Student: The target is a PilZ domain-containing protein from Myxococcia: MAYHLRKRRKAPRAPLNRPVQLQAGKHKLVCRGIEVGSGGMSLWSEKTFKPDTMVTVSFTLPASATTITAMARVAWCRQPASGRSLGRLGLQFVALSREERQGIRSFVNRLAKNYRDLHILLSMNKWKMDKLQQLARRANLDSYRDVQDLKKRVAKAMDGFRV

The starting nanobody, numbered sequentially, is: QVQLVESGGGLVQAGGSLRLSCGASGTSISTWEMGWYRQASGKQRELVASIDSGGSTYYADSVKGRFTISRDNAKNTVYLQMNSLKPEDTAVYYCKAIRFGDDDAVRYWGQGTQVTVSS

Computed backbone of the complex, before any changes:
């Protein structure tokens, strides 16, 4: 399932890692964004929803004060692995303004460039810590445990940028 | 073992203030999402406020402008400053922590602290 879903994506996705308000009928909850692209997003969620459930999501992109509000269809959900674990939702946007769609595209493209620059730096034999911290901040990787953790996070995110 | 312990609850008159604290032990919460929930008698537990590792906050509409969530990672503690308290704020307040890992997200709850606002 995961391989198939990734291959069917029409647009690249960037890590979001921000709160996402979700409304399904009268149910309101705050989820945590995982990735976002112009076609959809994925979330950590404490509640599961059947595929094809219609939802409204509201969120902001990093470094933006503008709230994006989109109608979306639940494309898939994954149940939590245990009672403490959160589930995951995949959403496909069905109503998103041209301006909001372009805003998401611009964010994804900028973040992809920042991740690429960071990836290149991390591949070199020598680099200054100040430069590493600067590039990590631009990639919204403000907190990481060590360089090895940062390398793992960058490598994982690069897959999401590919179409 | 991760433990969350709330404190600072009590009885306060309407219009007063309280500051709740949630101390974490067993792990550092510096990279975790922290939140406060409340449950009034006979009602479902509801989100009051949350704060992520980067300091971004969310507030329920009913508490916006009156409550402030903050974190002190050096003390491994999260706070809820509650001002202009109303009788409808009466509830048990719970701390929640979420650790976001690579392949899972795991949540923990505190045992709660009672807040009672008299008219």
């Amino acid at each position: 399932m995961a391989y198939h879903l990734r291959k069917r994506r029409k647009a690249p996705r960037a890590p979001l890692n921000r709160p996402v308000q979700l409304q399904a009928g009268k149910h309101k909850l705050v989820c945590r964004g995982i990735e976002v692209g112009s076609g959809g997003m994925s979330l950590w969620s404490e509640k599961t929803f059947k595929p094809d459930t219609m939802v409204t999501v509201s969120f902001t992109l990093p470094a933006s004060a503008t709230t994006i509000t989109a109608m979306a269809r639940v494309a898939w959900c994954r149940q939590p692995a245990s009672g403490r674990s959160l589930g995951r939702l995949g959403l496909q946007f069905v109503a998103l303004s041209r301006e909001e769609r372009q805003g998401i595209r611009s964010f994804v493209n900028r973040l992809a460039k920042n991740y690429r620059d960071l990836h290149i730096l991390l591949s070199m034999n020598k680099w200054k810590m100040d430069k590493l911290q600067q590039l990590a901040r631009r990639a919204n990787l403000d907190s990481y445990r060590d360089v090895q953790d940062l390398k793992k996070r960058v490598a994982k995110a690069m897959d999401g940028f590919r179409v | 073992q991760v433990q969350l312990v709330e404190s600072g609850g009590g009885l306060v008159q309407a219009g007063g203030s309280l500051r709740l604290s949630c101390g974490a032990s067993g792990t550092s919460i510096s990279t975790w999402e922290m939140g406060w929930y409340r449950q009034a008698s006979g009602k479902q537990r509801e989100l009051v406020a949350s704060i992520d590792s980067g300091g971004s906050t969310y507030y329920a509409d009913s508490v916006k402008g009156r409550f402030t969530i903050s974190r002190d990672n050096a003390k491994n503690t999260v706070y809820l400053q509650m001002n202009s308290l109303k009788p409808e704020d009466t509830a048990v307040y719970y701390c929640k922590a979420i650790r976001f890992g690579d392949d899972d997200a795991v949540r923990y709850w505190g045992q709660g602290t009672q807040v009672t606002v008299s008219s």

Tutor: All structures and binding outcomes here are computer predictions, not measurements.

Student: Tell me if D104M with V106L, both in the binder's CDR3, compromises binding.

Tutor: Yes, predicted binding is badly compromised. Originally D104 grazes target W44, and V106 rests against target R84. With the longer, greasy side chains, the nanobody has no reliable placement, and we cannot tell which swap is responsible.

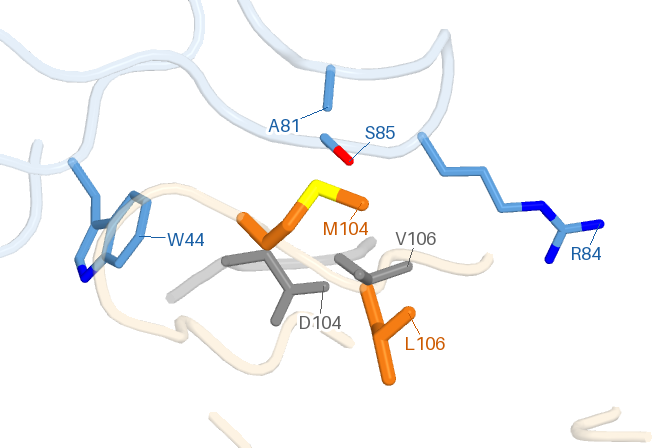
D104M and V106L overlaid on the earlier pose near target W44 and R84, with old side chains gray, new ones orange and target residues blue. Throughout, dashed lines are the polar contacts of just the one model drawn; only those that persist from model to model count as bonds in the text.

Student: How should A105V rank against the current lead, our starting design?

Tutor: Far below it in predicted binding. A105 nestles against target W44 and L86 and forms a backbone-to-backbone hydrogen bond with L86. Valine leaves the pose uncertain, perhaps because its branched side chain cannot fit where the backbones come so close.

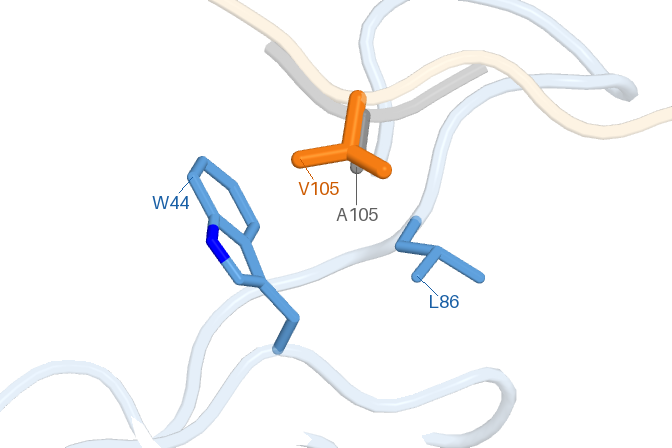
A105V beside target W44 and L86.

Student: Does I98G with G101D, also in CDR3, improve binding?

Tutor: No, a large regression is predicted. I98 leans on target L86, while G101 skims W44. One swap removes a hydrophobic side chain and the other adds charge and restricts the backbone. Either might explain why no convincing complex emerges.

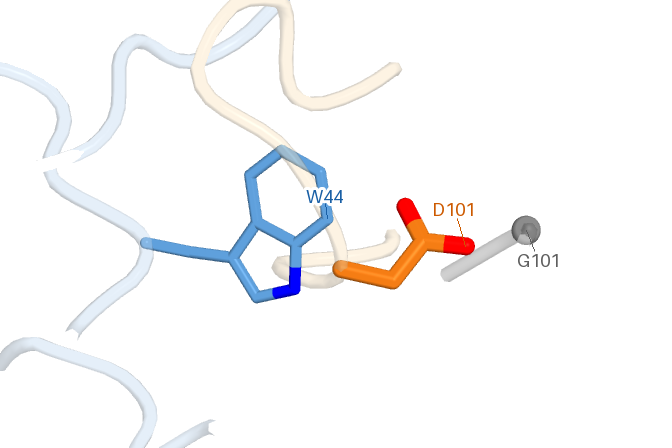
G101D overlaid on the earlier pose near target W44.

Student: Suppose someone swaps in D104G alone. Is that an upgrade?

Tutor: No, a steep predicted downgrade, with no dependable pose. The aspartate's faint contact with target W44 doesn't explain that. Since both variants replacing it fare poorly, it may help shape the loop.

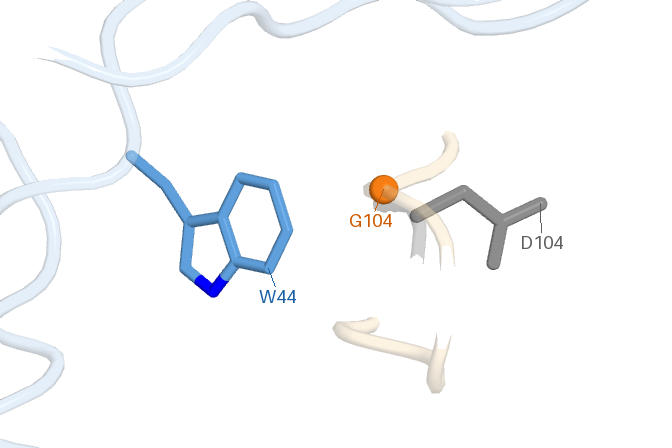
D104G near target W44.

Student: Tell me if F100Y, in CDR3, compromises binding.

Tutor: It doesn't; it strengthens predicted binding and becomes the current lead. Both rings lie against target R32 and W44, partners well suited to an aromatic side chain. Binder D103 also gains a salt bridge to target K156, so the added hydroxyl may help indirectly by adjusting the loop.

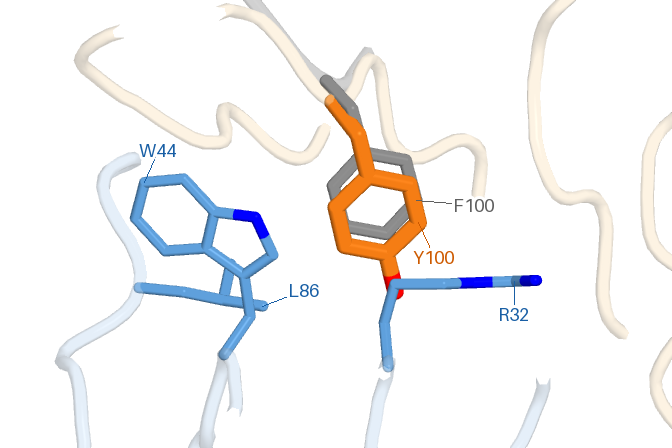
F100Y among target R32, W44 and L86.

Student: How should Y100W rank against this lead?

Tutor: Far below it, the predictions say. Tyrosine fits against target R32 and W44, whereas tryptophan yields no trustworthy arrangement. Its double ring may be too bulky for the site.

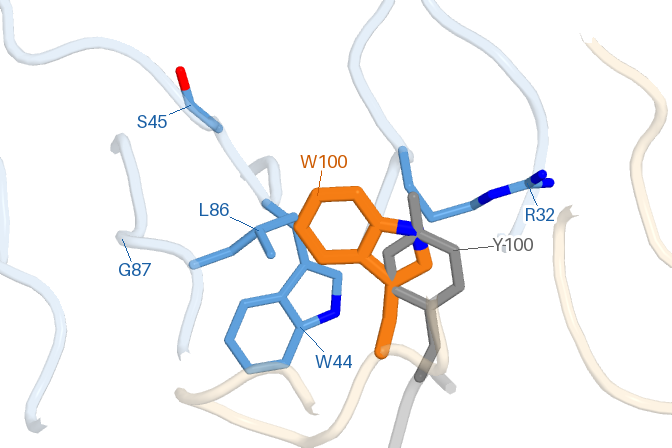
Y100W overlaid on the earlier pose near target R32, W44 and L86.

Student: Does G54R, in CDR2, represent an improvement?

Tutor: No, predicted binding is about the same, so the swap isn't kept. Glycine has no consistent partner, while arginine reaches the backbone of target N140 with a hydrogen bond. That bond may only repay the cost of immobilizing a flexible side chain.

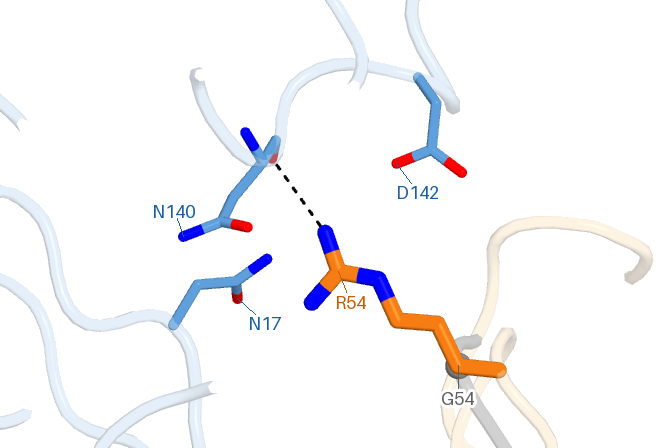
G54R near target N17, N140 and D142.

Student: Suppose we swap in S56I in CDR2 and D102T in CDR3. Is that an upgrade?

Tutor: Yes, a predicted upgrade, and both enter the current lead. S56 has no lasting contact, but isoleucine finds a hydrophobic partner in target P19. Position 102 trades a salt bridge with target K152 for packing against it and a backbone hydrogen bond to K156. Binder D103 adds a backbone hydrogen bond to target R88. The credit belongs to the pair.

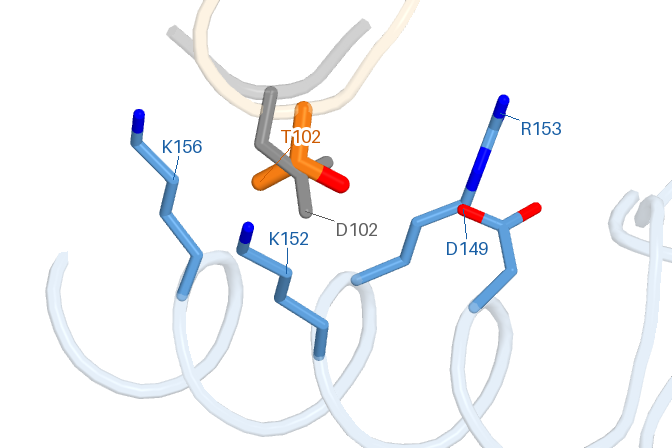
D102T beside target K152, R153 and K156.

Student: Tell me if S53Q in CDR2 with R107N in CDR3 compromises binding.

Tutor: Yes, modelled binding weakens. S53 only brushes target S143, and glutamine instead hydrogen-bonds to target R32. Asparagine at 107 retains the backbone pairing with target R84 and the contact with L86, but gives up arginine's salt bridge to E46, hydrogen bond to G83 and packing against R84. Those losses may matter, though S53Q could also be the cause.

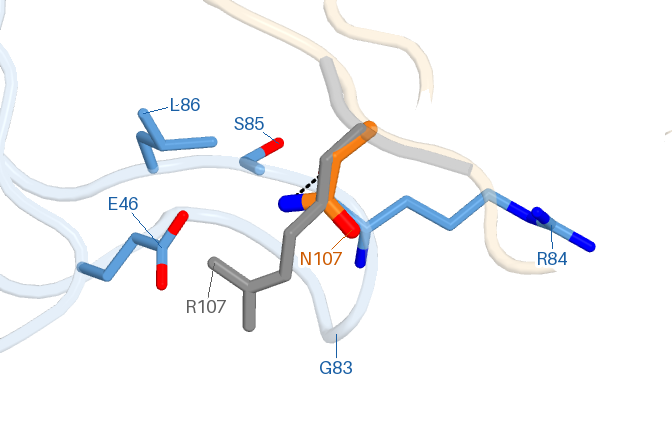
R107N near target E46, G83, R84 and L86.

Student: How should Y100F with R107A rank against the current lead?

Tutor: Below it in predicted binding. Phenylalanine still meets target R32 and W44, but A107 keeps only the backbone bond to target R84, and binder D52 stops packing against R32. Phenylalanine already trails tyrosine in a direct comparison, so we cannot assume the alanine is at fault.

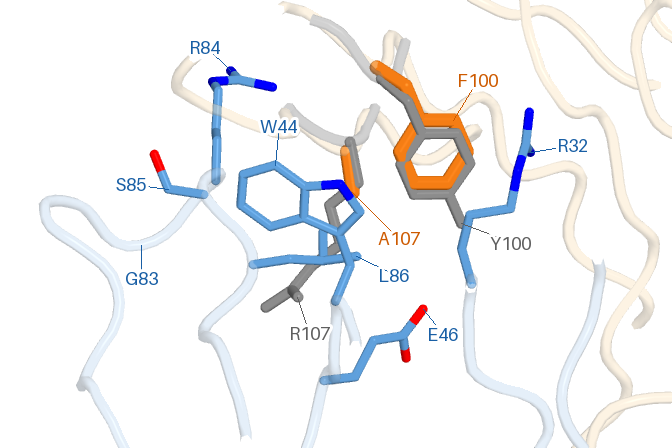
Y100F and R107A with target R32, W44, E46 and R84.

Student: Does combining K96F, R107Y and Y108R in CDR3 improve binding?

Tutor: No, the prediction is a severe regression, without a credible pose. In the lead, K96 and R107 both form salt bridges with target E46, and Y108 lies against target R84. The swaps remove both positive partners of E46 and put a positive charge near R84, though their effects cannot be separated.

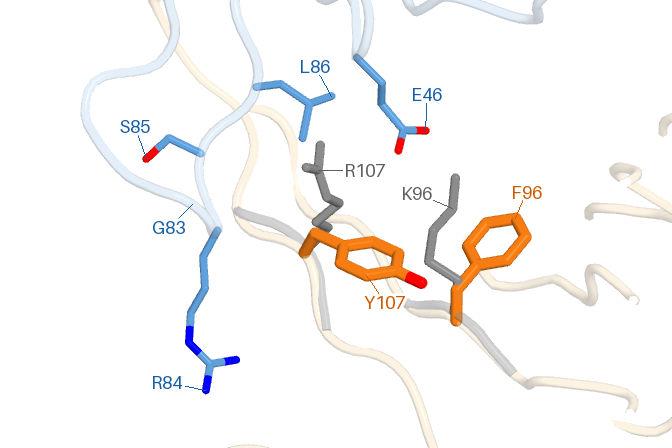
K96F and R107Y overlaid on the earlier pose near target E46, R84 and L86.

Student: Suppose someone swaps in E33I, in CDR1. Would that be an upgrade?

Tutor: No, a major predicted downgrade, and the binding position becomes unclear. E33 forms a salt bridge with target R32, which isoleucine cannot do. As this is a lone swap, that charge pair looks like an anchor.

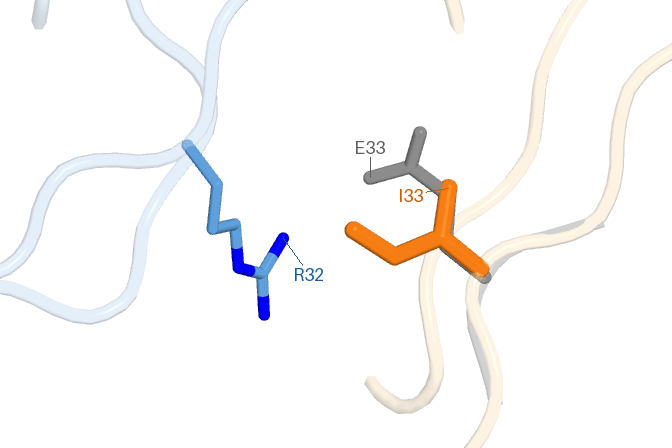
E33I overlaid on the earlier pose beside target R32.

Student: Tell me if Y58W in CDR2, with Y100Q and Y108F, compromises binding.

Tutor: Yes, heavily in the prediction, and the nanobody shifts position. W58 keeps tyrosine's contact with target Q21 but loses V30. Q100 still touches target W44 and hydrogen-bonds to R32, but has no ring to lay against them. F108 retreats to a faint contact with target R84, and binder D103 loses its bond to R88. No single swap can be blamed.

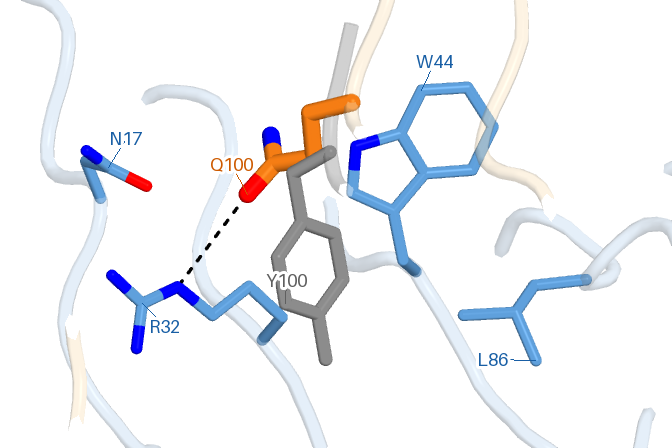
Y100Q near target R32, W44 and L86.

Student: How should I56Q with Y100T and V106Q rank?

Tutor: Far below the current lead in expected binding. Q56 leaves target P19 and just grazes R18, T100 scarcely reaches W44, and Q106 only skims R84 and S85. Binder D52 and D103 lose contacts too, while T31, E33 and Y58 gain some. Those gains apparently cannot make up for replacing three well-packed side chains with polar ones.

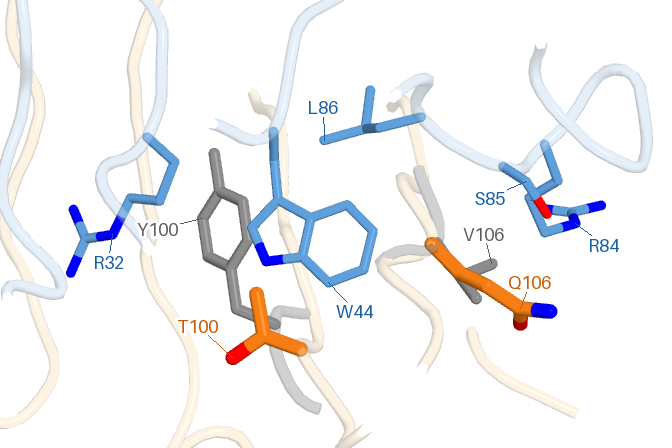
Y100T and V106Q near target R32, W44, R84 and S85.

Student: Does Y58F with T102E and R107F represent an improvement?

Tutor: No, predicted binding is neither better nor worse, and the lead stands. F58 preserves the contacts with target Q21 and V30. E102 keeps the backbone bond to target K156 and packs there instead of against K152. F107 loses the E46 salt bridge but holds the backbone bond to target R84 and spreads over R84, S85 and L86, while binder I98 parts from L86. So arginine at 107 seems replaceable, at least in this combination.

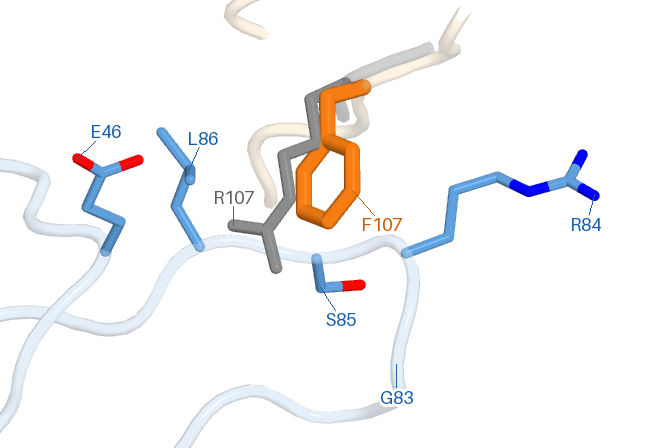
R107F near target E46, R84, S85 and L86.

Student: Suppose we swap in Y100V, G101N and V106A. Is that an upgrade?

Tutor: No, a sharp predicted downgrade, with no settled pose. The swaps take the ring away from target R32 and W44, replace the flexible glycine near W44 and shorten the side chain facing R84. Losing the ring is a plausible cause, but it isn't isolated here.

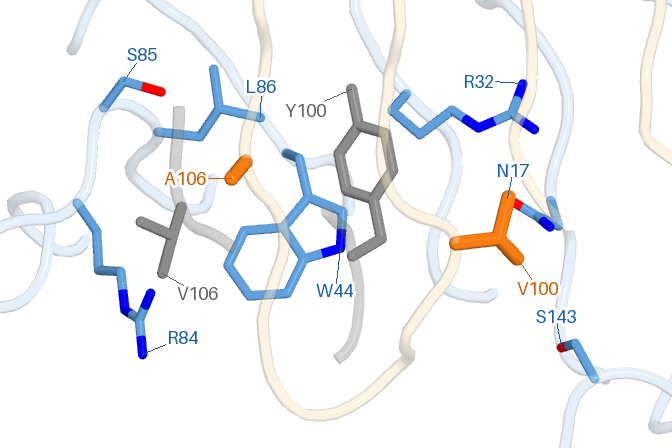
Y100V and V106A near target R32, W44 and R84.

Student: Tell me if S53A with I56G compromises binding.

Tutor: Yes, computed binding falls. Alanine brushes target S143 much as serine does, but glycine forfeits the contact with P19. Elsewhere, binder D52, I98 and R107 lose packing against target R32, L86 and R84 respectively, although R107 gains some against E46. Lost packing or a looser CDR2 could explain the drop.

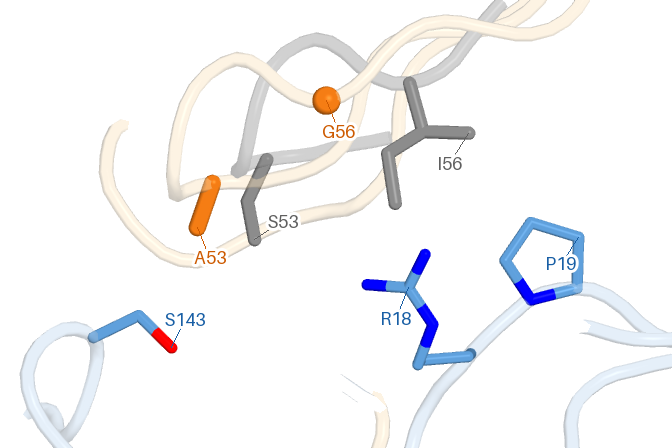
S53A and I56G near target R18, P19 and S143.

Student: How should G54R with Y58F and R107A rank against the current lead?

Tutor: Above it in predicted binding, so all three are kept. R54 now hydrogen-bonds to target N140 and the backbone of N17 and packs against D142, despite lying near the like-charged R32. F58 adds target P19 to its Q21 and V30 contacts, as I56 lets go of P19. A107 retains just the backbone bond to target R84. Binder T31 gains contact with target S143, while D52 loses its packing and salt bridge with R32. G54R alone makes little difference in an earlier lead, so the benefit may depend on the surrounding swaps.

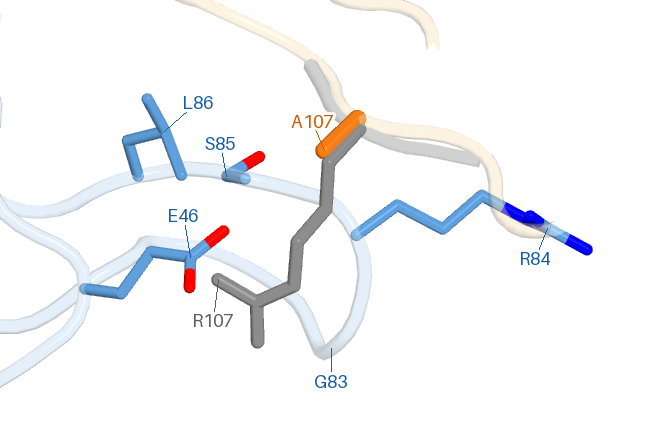
R107A near target E46, R84 and L86.

Student: Which design is best overall?

Tutor: That candidate, which is predicted to bind far better than the start, with a well-defined interface. It carries G54R, S56I, Y58F, F100Y, D102T and R107A: QVQLVESGGGLVQAGGSLRLSCGASGTSISTWEMGWYRQASGKQRELVASIDSRGITFYADSVKGRFTISRDNAKNTVYLQMNSLKPEDTAVYYCKAIRYGTDDAVAYWGQGTQVTVSS

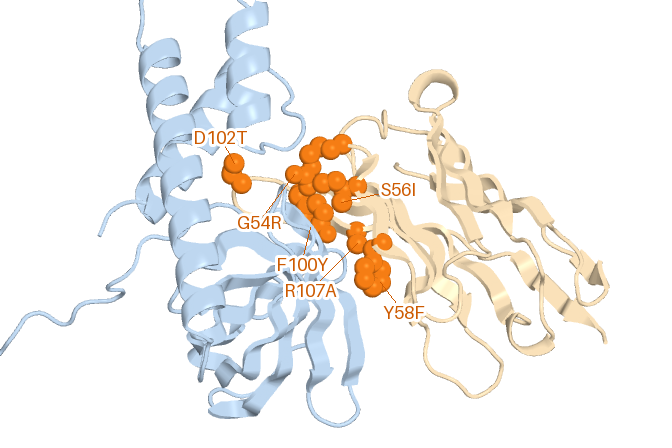
The final complex, with the target pale blue, the binder pale orange and side chains that differ from the start as orange spheres.

Student: So what does this target want from a binder?

Tutor: The predictions favor an acidic residue at binder position 33 facing target R32, and a single aromatic ring at 100, preferably tyrosine, against R32 and W44. They favor keeping D104 and a small alanine at 105, where the backbone pairs with target L86. At 107, the backbone bond to target R84 persists with several different side chains.

Around that core, the best design pairs binder K96 with target E46 and D103 with K156, packs V106 and Y108 against R84, and rests T102 on K152 and R153. Binder L47 touches target V30, F58 covers P19, Q21 and V30, and R54 reaches N17 and N140. Support for these is less direct, coming largely from contacts and combined swaps.

The predictions argue against a hydrophobic replacement at 33, tryptophan at 100, glycine at 104 and valine at 105. Combinations that remove the ring at 100, replace G101 or V106, or strip E46 of both positive partners also fare poorly.